Scientist: The target is N-acetylmuramic acid 6-phosphate etherase from Actinomycetes: MPIIYIDGPPGLSQSAKKELVQEVTRAADEAYHVPDVRIWLRETPAADYAQDGVLGAQVRPIATLEAPELSSIETKRRLVARIDAALTAAYDGHADTGSNMVFLNGYPLTQVGFAGRMQSDVPEMVELARQLAG

The starting nanobody, numbered sequentially along its chain, is: QVQLVESGGGLVQAGGTLKLSCAASGSIARMSVLAWYRQAPGKQRELVASIFRGDLTLYADSVKGRFTISKDNAENTLYLRMNSLKPEDTAVYYCKALLMSGDIFLEYWGQGTQVTVSS

Structure prediction before any mutation:
């Protein structure tokens, strides 16, 4: 279950949002192979964005991923690069995309439930997490 | 509701080959994970092989290099090709499909097929 938060400014067209979520979903599927990819597109106007204590700066997009740990640095590099490119393509002309951030937050299966089921209790997920962690 | 029916089990001599099939009454392409389990007499059921999204396959250490899991989405069929069979592979083999999407967590199991490997 990769959970992905994308923070950026308002103003993307519906087609730009669709393309962004499709590309981020493909990137997550190729890296994790974990079912149930969820993406939140969160809009932050410049009036609510601060850079180094100054409100009203041009928004810098962020993607935050909550998913099982990846041990392969090569896999992490490809994932970060694909998500960065997706943010840049979507937010060009809407945000300062020169400094996108992508966070890869790994969780252990003992700290995530899905539909009331602790994920460490699902043998297939335990084996997949072992593969991902290397 | 999806029903799973295994076939292809039987008696085989050590070193032999069997191919198990698991026919699904619904789409296997929508499943999050497809798997084979086995249970030997007096033992707990154990995971043997899995297919994940993007056709990633994983195997238990005891069967790596000998068994191959595969699927045919058009025929809604999961397979297990078992080569170089050993007496310790003797078990009832079960097909499993797992759907994890949105608020859904559903496990579907077959009835099992007996595999017996004689020395």
């Amino acid at each position: 279950m990769p959970i992905i938060y994308i923070d950026g400014p308002p103003g993307l067209s519906q087609s730009a949002k669709k393309e962004l979520v499709q590309e981020v979903t493909r990137a997550a599927d190729e890296a994790y192979h974990v079912p149930d990819v969820r993406i939140w597109l969160r809009e932050t106007p410049a009036a609510d964005y601060a850079q180094d204590g100054v409100l009203g700066a041009q928004v810098r997009p962020i993607a935050t991923l909550e998913a099982p740990e990846l041990s392969s640095i090569e896999t992490k590099r490809r994932l970060v690069a694909r998500i960065d490119a997706a943010l840049t393509a979507a937010y060009d002309g809407h945000a300062d995309t020169g400094s996108n951030m992508v966070f890869l937050n790994g969780y252990p299966l003992t700290q995530v439930g899905f539909a009331g089921r602790m994920q460490s209790d699902v043998p297939e997920m335990v084996e997949l997490a072992r593969q991902l962690a290397g | 509701q999806v029903q799973l029916v295994e076939s292809g089990g039987g008696l085989v001599q050590a070193g032999g080959t069997l191919k198990l099939s698991c026919a699904a009454s619904g789409s296997i392409a929508r499943m999050s994970v497809l798997a084979w389990y086995r249970q030997a007499p007096g033992k707990q059921r154990e995971l043997v092989a899995s297919i994940f999204r993007g056709d990633l396959t994983l195997y238990a250490d005891s069967v790596k290099g000998r068994f191959t899991i595969s699927k045919d989405n058009a025929e809604n069929t999961l397979y297990l090709r078992m080569n170089s069979l050993k007496p310790e592979d003797t078990a009832v083999y079960y097909c499993k499909a797992l759907l994890m999407s949105g608020d859904i967590f559903l496990e579907y199991w077959g009835q099992g097929t007996q595999v017996t490997v004689s020395s």

Colleague: Every structure and binding outcome here is computed, not measured.

Scientist: Should I expect S32W in the nanobody's CDR1 to leave binding intact, or change it?

Colleague: Leave it intact, by prediction. Like serine, tryptophan rests on the target's P35, and it adds contact with M125 and a hydrogen bond to the H33 backbone. But the binder's R53 and G102 lose backbone hydrogen bonds, perhaps cancelling the gain. The starting design remains the parent.

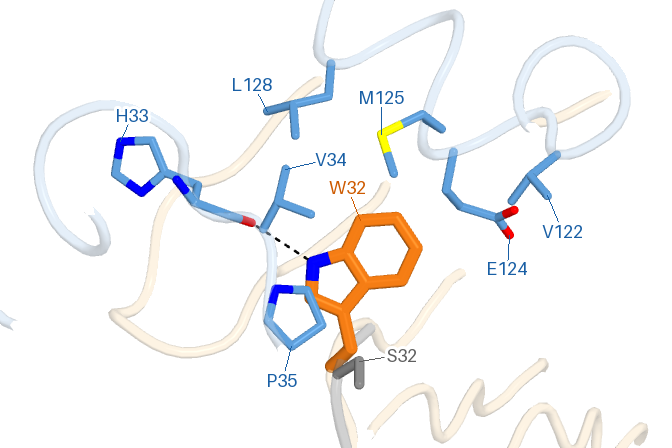
S32W near the target's H33, P35 and M125, with the old side chain gray, the new one orange and target residues blue. These views use one predicted model apiece and draw its polar contacts as dashes; only those that persist from model to model count as bonds in the text.

Scientist: How does M100V in CDR3 look for binding?

Colleague: Poor; predicted binding deteriorates. Methionine lies against the target's M1, P35 and F114, whereas the shorter valine misses M1. The binder's G102 also loses its hydrogen bond to the target's D36. This position seems to need reach.

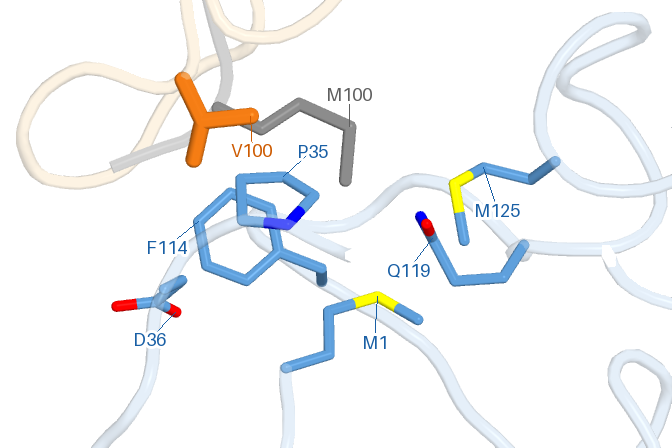
M100V beside the target's M1, P35 and F114.

Scientist: Next door, is S101K an improvement or a regression?

Colleague: Neither; it is modelled on par with the parent. Serine and lysine both only graze the target's D36 and F114, and the new positive charge forms no salt bridge.

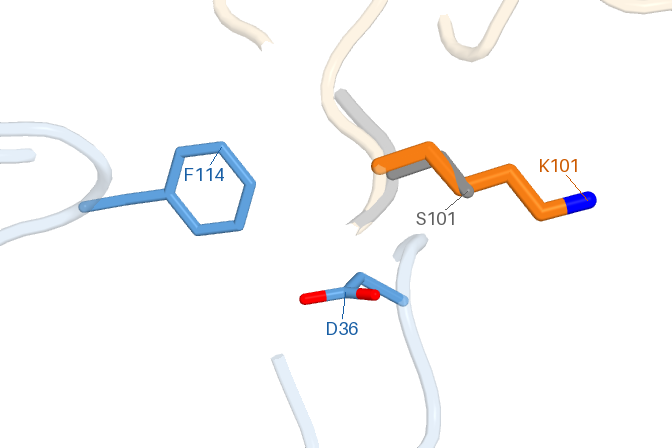
S101K with the target's D36 and F114.

Scientist: Estimate whether R53Y in CDR2 improves, impairs or maintains binding.

Colleague: It likely impairs it. Arginine sits against the target's H33 and P35, with a backbone hydrogen bond to H33. Tyrosine loses that hold and just brushes D29 and H33, perhaps because a rigid ring cannot follow arginine's flexible path.

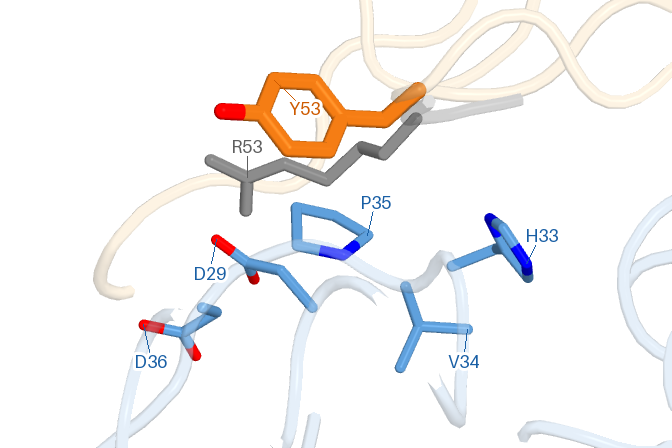
R53Y near the target's D29, H33 and P35.

Scientist: Will the target be bound less tightly after L58Q, also in CDR2?

Colleague: Yes, less tightly in the model. Leucine covers the target's helical E127, L128 and Q131. Glutamine gains a hydrogen bond to Q131 but gives up the others, suggesting that nonpolar coverage is worth more here.

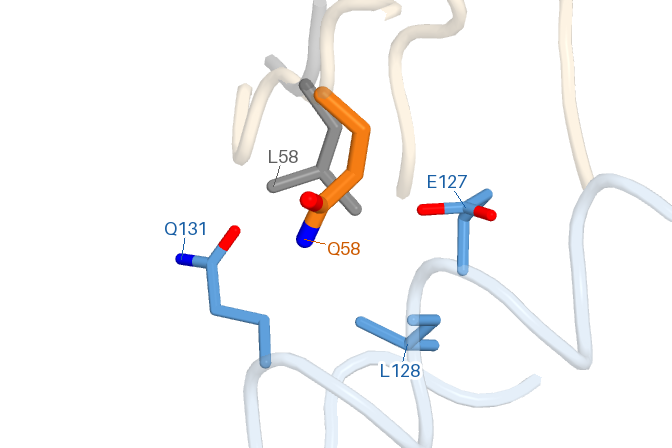
L58Q alongside the target's E127, L128 and Q131.

Scientist: What happens when the binder carries both R53L and K96Y?

Colleague: Predicted binding deteriorates sharply, and the nanobody cannot be placed reliably. In the parent, R53 holds the target's H33 and P35, while K96 in CDR3 makes a salt bridge with the target's E124. Losing that charge pair could be costly, but I cannot divide the blame between the swaps.

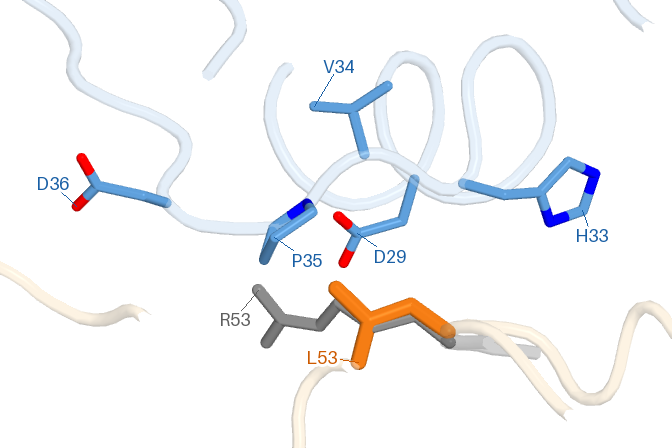
R53L with the target's D29, H33 and P35.

Scientist: Should I expect L98S in CDR3 to change binding?

Colleague: Yes, for the worse, according to the prediction. Leucine only skims the target's V122, and serine only skims E124, so the contacts explain little. Leucine may help support the binder's own loop.

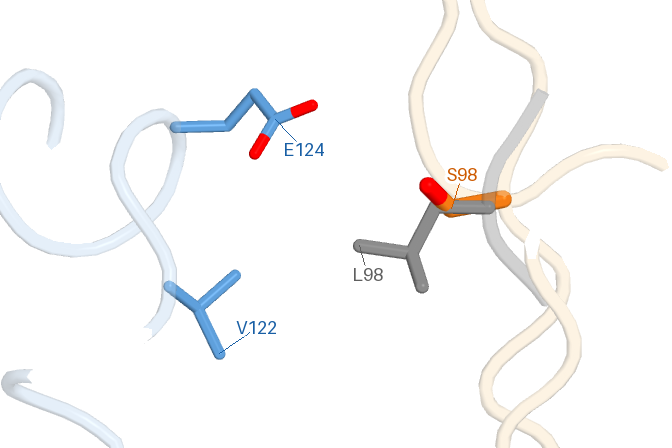
L98S near the target's V122 and E124.

Scientist: How does F105G, further along CDR3, look?

Colleague: Poor; computed binding weakens. The ring nestles against the target's F114, R117 and V122, while glycine scarcely reaches F114 and A115. The binder's G102 also loses its hydrogen bonds to the target's D36 and R38. That patch probably needs a ring to cover it.

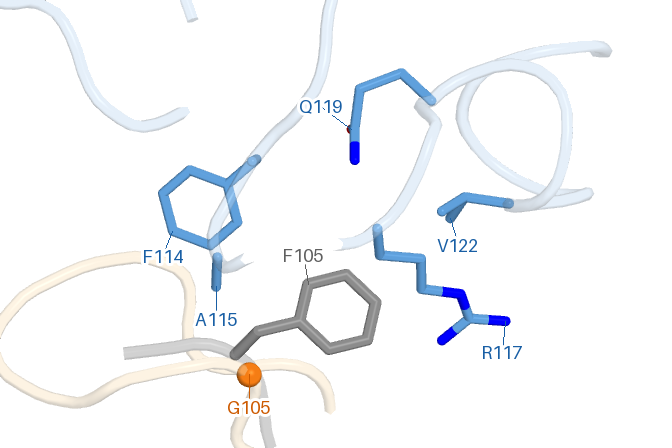
F105G among the target's F114, A115, R117 and V122.

Scientist: Is A35H in CDR1 an improvement or a regression?

Colleague: A large predicted regression, with no trustworthy bound arrangement. Alanine fits against the target's E124, which the binder's Y37 and K96 also engage. I infer that there is no room for histidine.

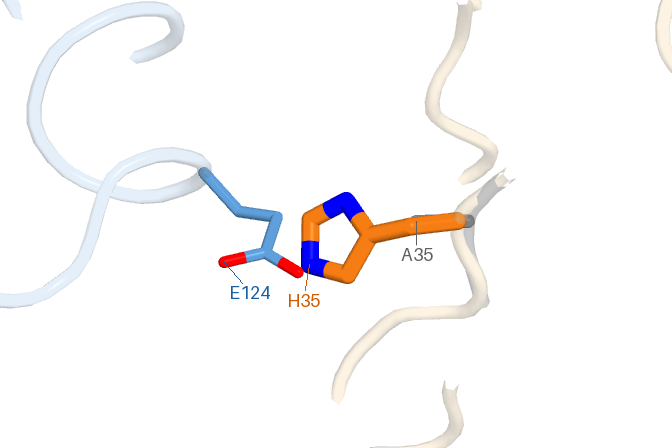
A35H laid onto the parent's pose beside the target's E124.

Scientist: What is your estimate for L98K?

Colleague: It likely impairs binding severely, and the model finds no convincing complex. Leucine's faint contact with the target's V122 cannot explain that. Since serine also fares badly, this position may need a hydrophobic side chain, and tolerate a charge even less than a small polar group.

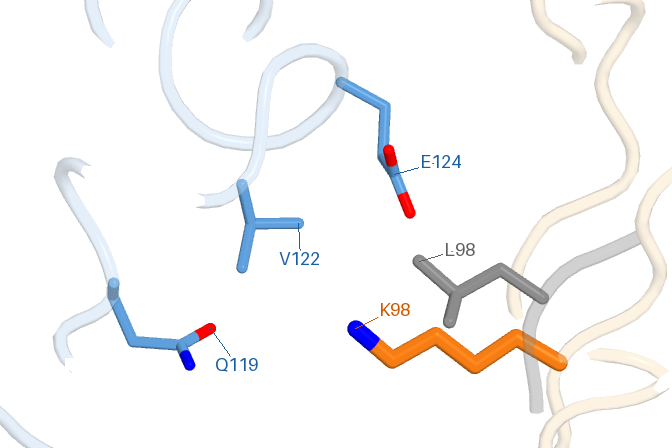
L98K near the target's Q119, V122 and E124.

Scientist: Will the target be bound less tightly after G54F in CDR2?

Colleague: No, about equally tightly, by prediction. Glycine hardly meets the target's H33, while phenylalanine leans on D29. A nonpolar ring probably gains little from an acidic neighbour.

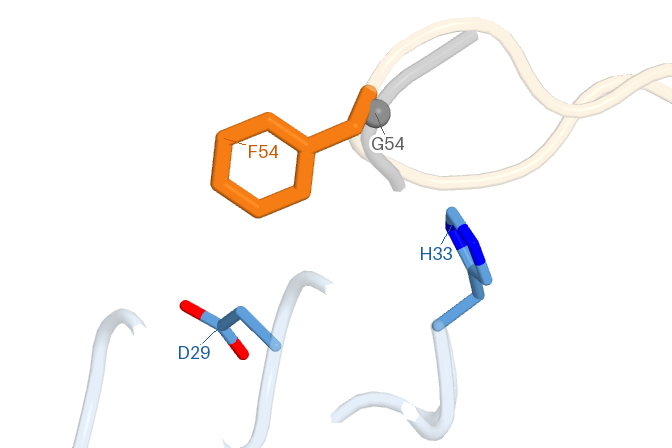
G54F beside the target's D29 and H33.

Scientist: What happens to binding with S101A?

Colleague: It probably stays level. Serine's light contact with the target's D36 and F114 shrinks to F114 alone, and the binder's G102 loses its hydrogen bond to D36 at no evident cost. The parent is still the starting design.

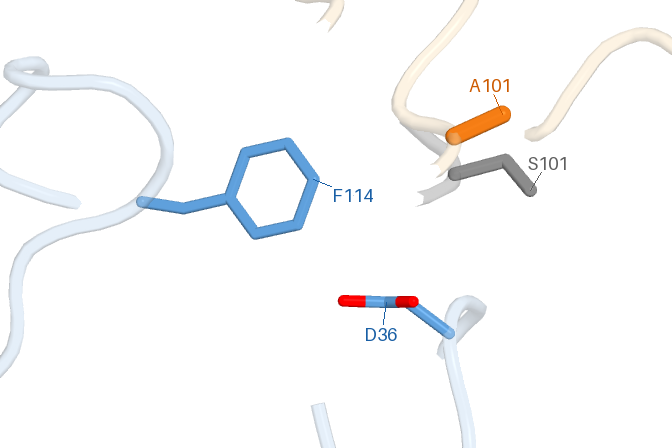
S101A with the target's D36 and F114.

Scientist: Should I expect I104G in CDR3 to leave binding intact, or change it?

Colleague: Change it, for the better, in the model. Isoleucine is only marginally in contact with the target's F114, as is glycine with F114 and A115. The binder's G102 even loses its hydrogen bonds to the target's D36 and R38. The contacts don't explain the gain, though glycine may let the loop settle more comfortably. This variant becomes the parent.

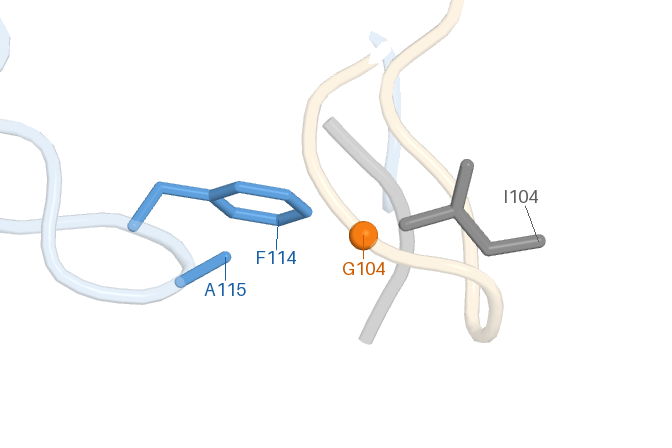
I104G near the target's F114 and A115.

Scientist: How does S32W look on this parent?

Colleague: Poor; predicted binding deteriorates. Tryptophan again keeps serine's contact with the target's P35, hydrogen-bonds to the H33 backbone and reaches M125, now adding V122. Those contacts don't account for the decline. The swap was neutral before I104G, so its effect appears to depend on the neighbouring loop.

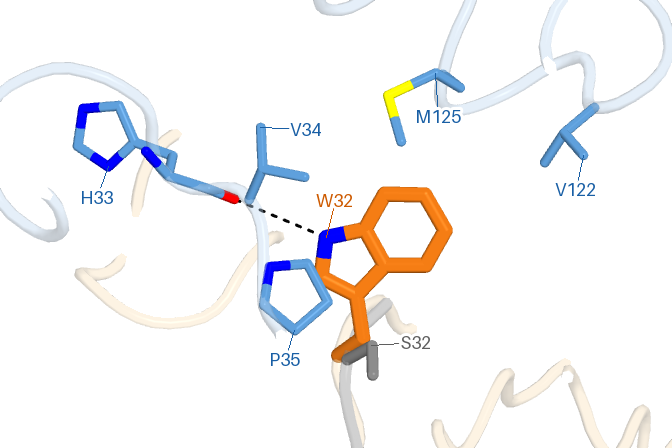
S32W on the I104G parent, with the target's H33, P35, V122 and M125.

Scientist: Is S32A an improvement or a regression?

Colleague: Neither; it is predicted to match the parent. Alanine rests on the target's P35 as serine does, so the hydroxyl seems dispensable. The binder's M100 picks up the target's M125 without clear benefit, and the parent keeps serine.

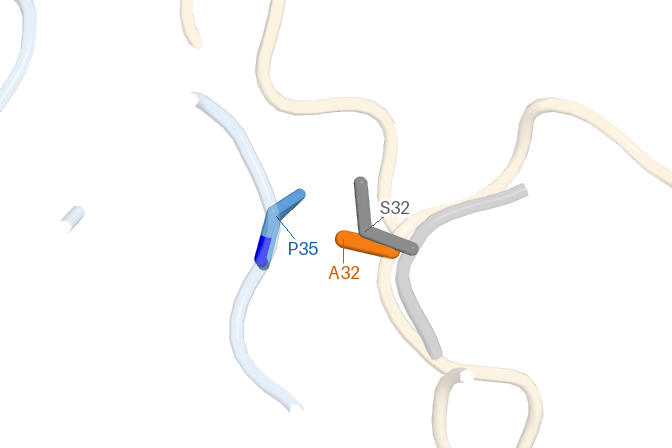
S32A beside the target's P35.

Scientist: Estimate whether M100Y with F105Y improves, impairs or maintains binding.

Colleague: The pair likely improves it. Y100 keeps methionine's contacts with the target's M1, P35 and F114, extends to M125 and Q119, and hydrogen-bonds to Q119. Y105 covers the target's F114, R117 and V122, as phenylalanine did. The binder's F52 also gains contact with the target's M125, and its L98 with the target's E124. Tyrosine's broad ring and polar tip plausibly suit this mixed surface, but neither swap is tested alone, so the credit is shared. Both join I104G in the parent.

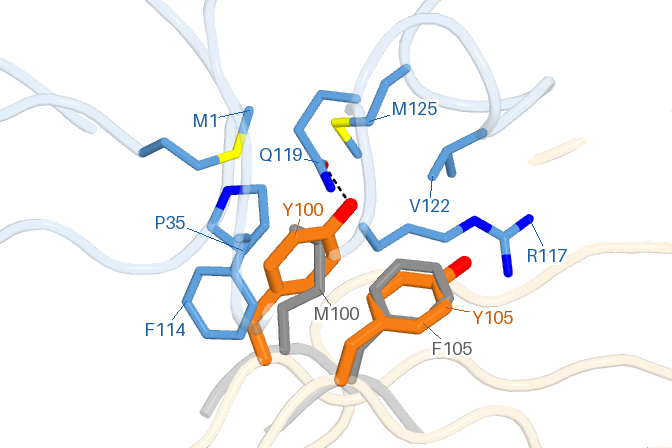
M100Y and F105Y among the target's M1, P35, F114, R117, Q119, V122 and M125.

Scientist: Will the target be bound less tightly after G54T?

Colleague: No, more tightly, as modelled. Where glycine hardly met the target, threonine sits against its D29 and H33 and hydrogen-bonds to H33. The binder's R53 lets go of H33 and P35, and in this variant forms a salt bridge with D29. A small polar group seems to suit this spot better than phenylalanine did, although the parents differ. The swap is kept.

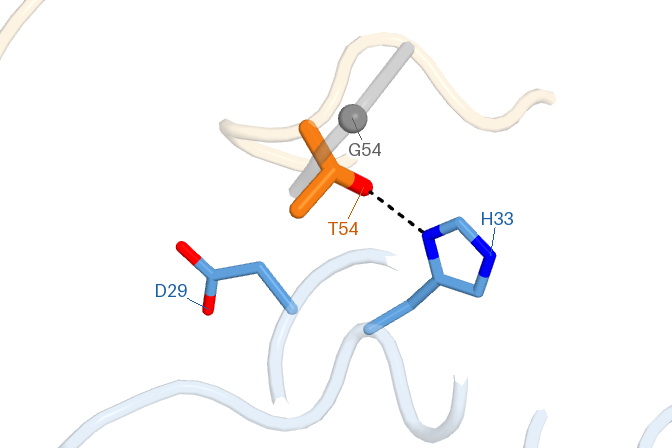
G54T beside the target's D29 and H33.

Scientist: Which design comes out best overall?

Colleague: The one carrying G54T, M100Y, I104G and F105Y. Its modelled interface is confident, and it is predicted to bind far better than the start: QVQLVESGGGLVQAGGTLKLSCAASGSIARMSVLAWYRQAPGKQRELVASIFRTDLTLYADSVKGRFTISKDNAENTLYLRMNSLKPEDTAVYYCKALLYSGDGYLEYWGQGTQVTVSS

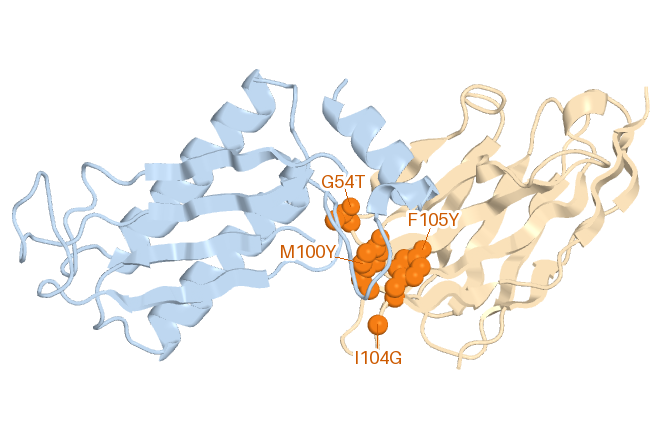
The final complex, with the target pale blue, the binder pale orange and side chains that differ from the start as orange spheres.

Scientist: So what does this target want from a binder?

Colleague: The predictions favor a snug pocket around the target's E124, with a small A35, a hydrogen bond from Y37 and a salt bridge from K96. The binder's F52 and L58 supply nonpolar cover for the target's neighbouring L128. In CDR3, they favor rings at 100 and 105, best as paired tyrosines, over the target's P35, F114 and V122, along with leucine at 98 and glycine at 104.

By the target's D29 and H33, they favor arginine at 53 and a small hydrogen-bonding threonine at 54. The binder's D61 and E107 also pair with the target's R130 and R117, respectively, though no swap tests them.

Binder position 101 tolerates both swaps tried, and 32 is safest small. The predictions argue against bulk at 35, tyrosine at 53, polar replacements at 58 or 98, and trimming 100 or 105.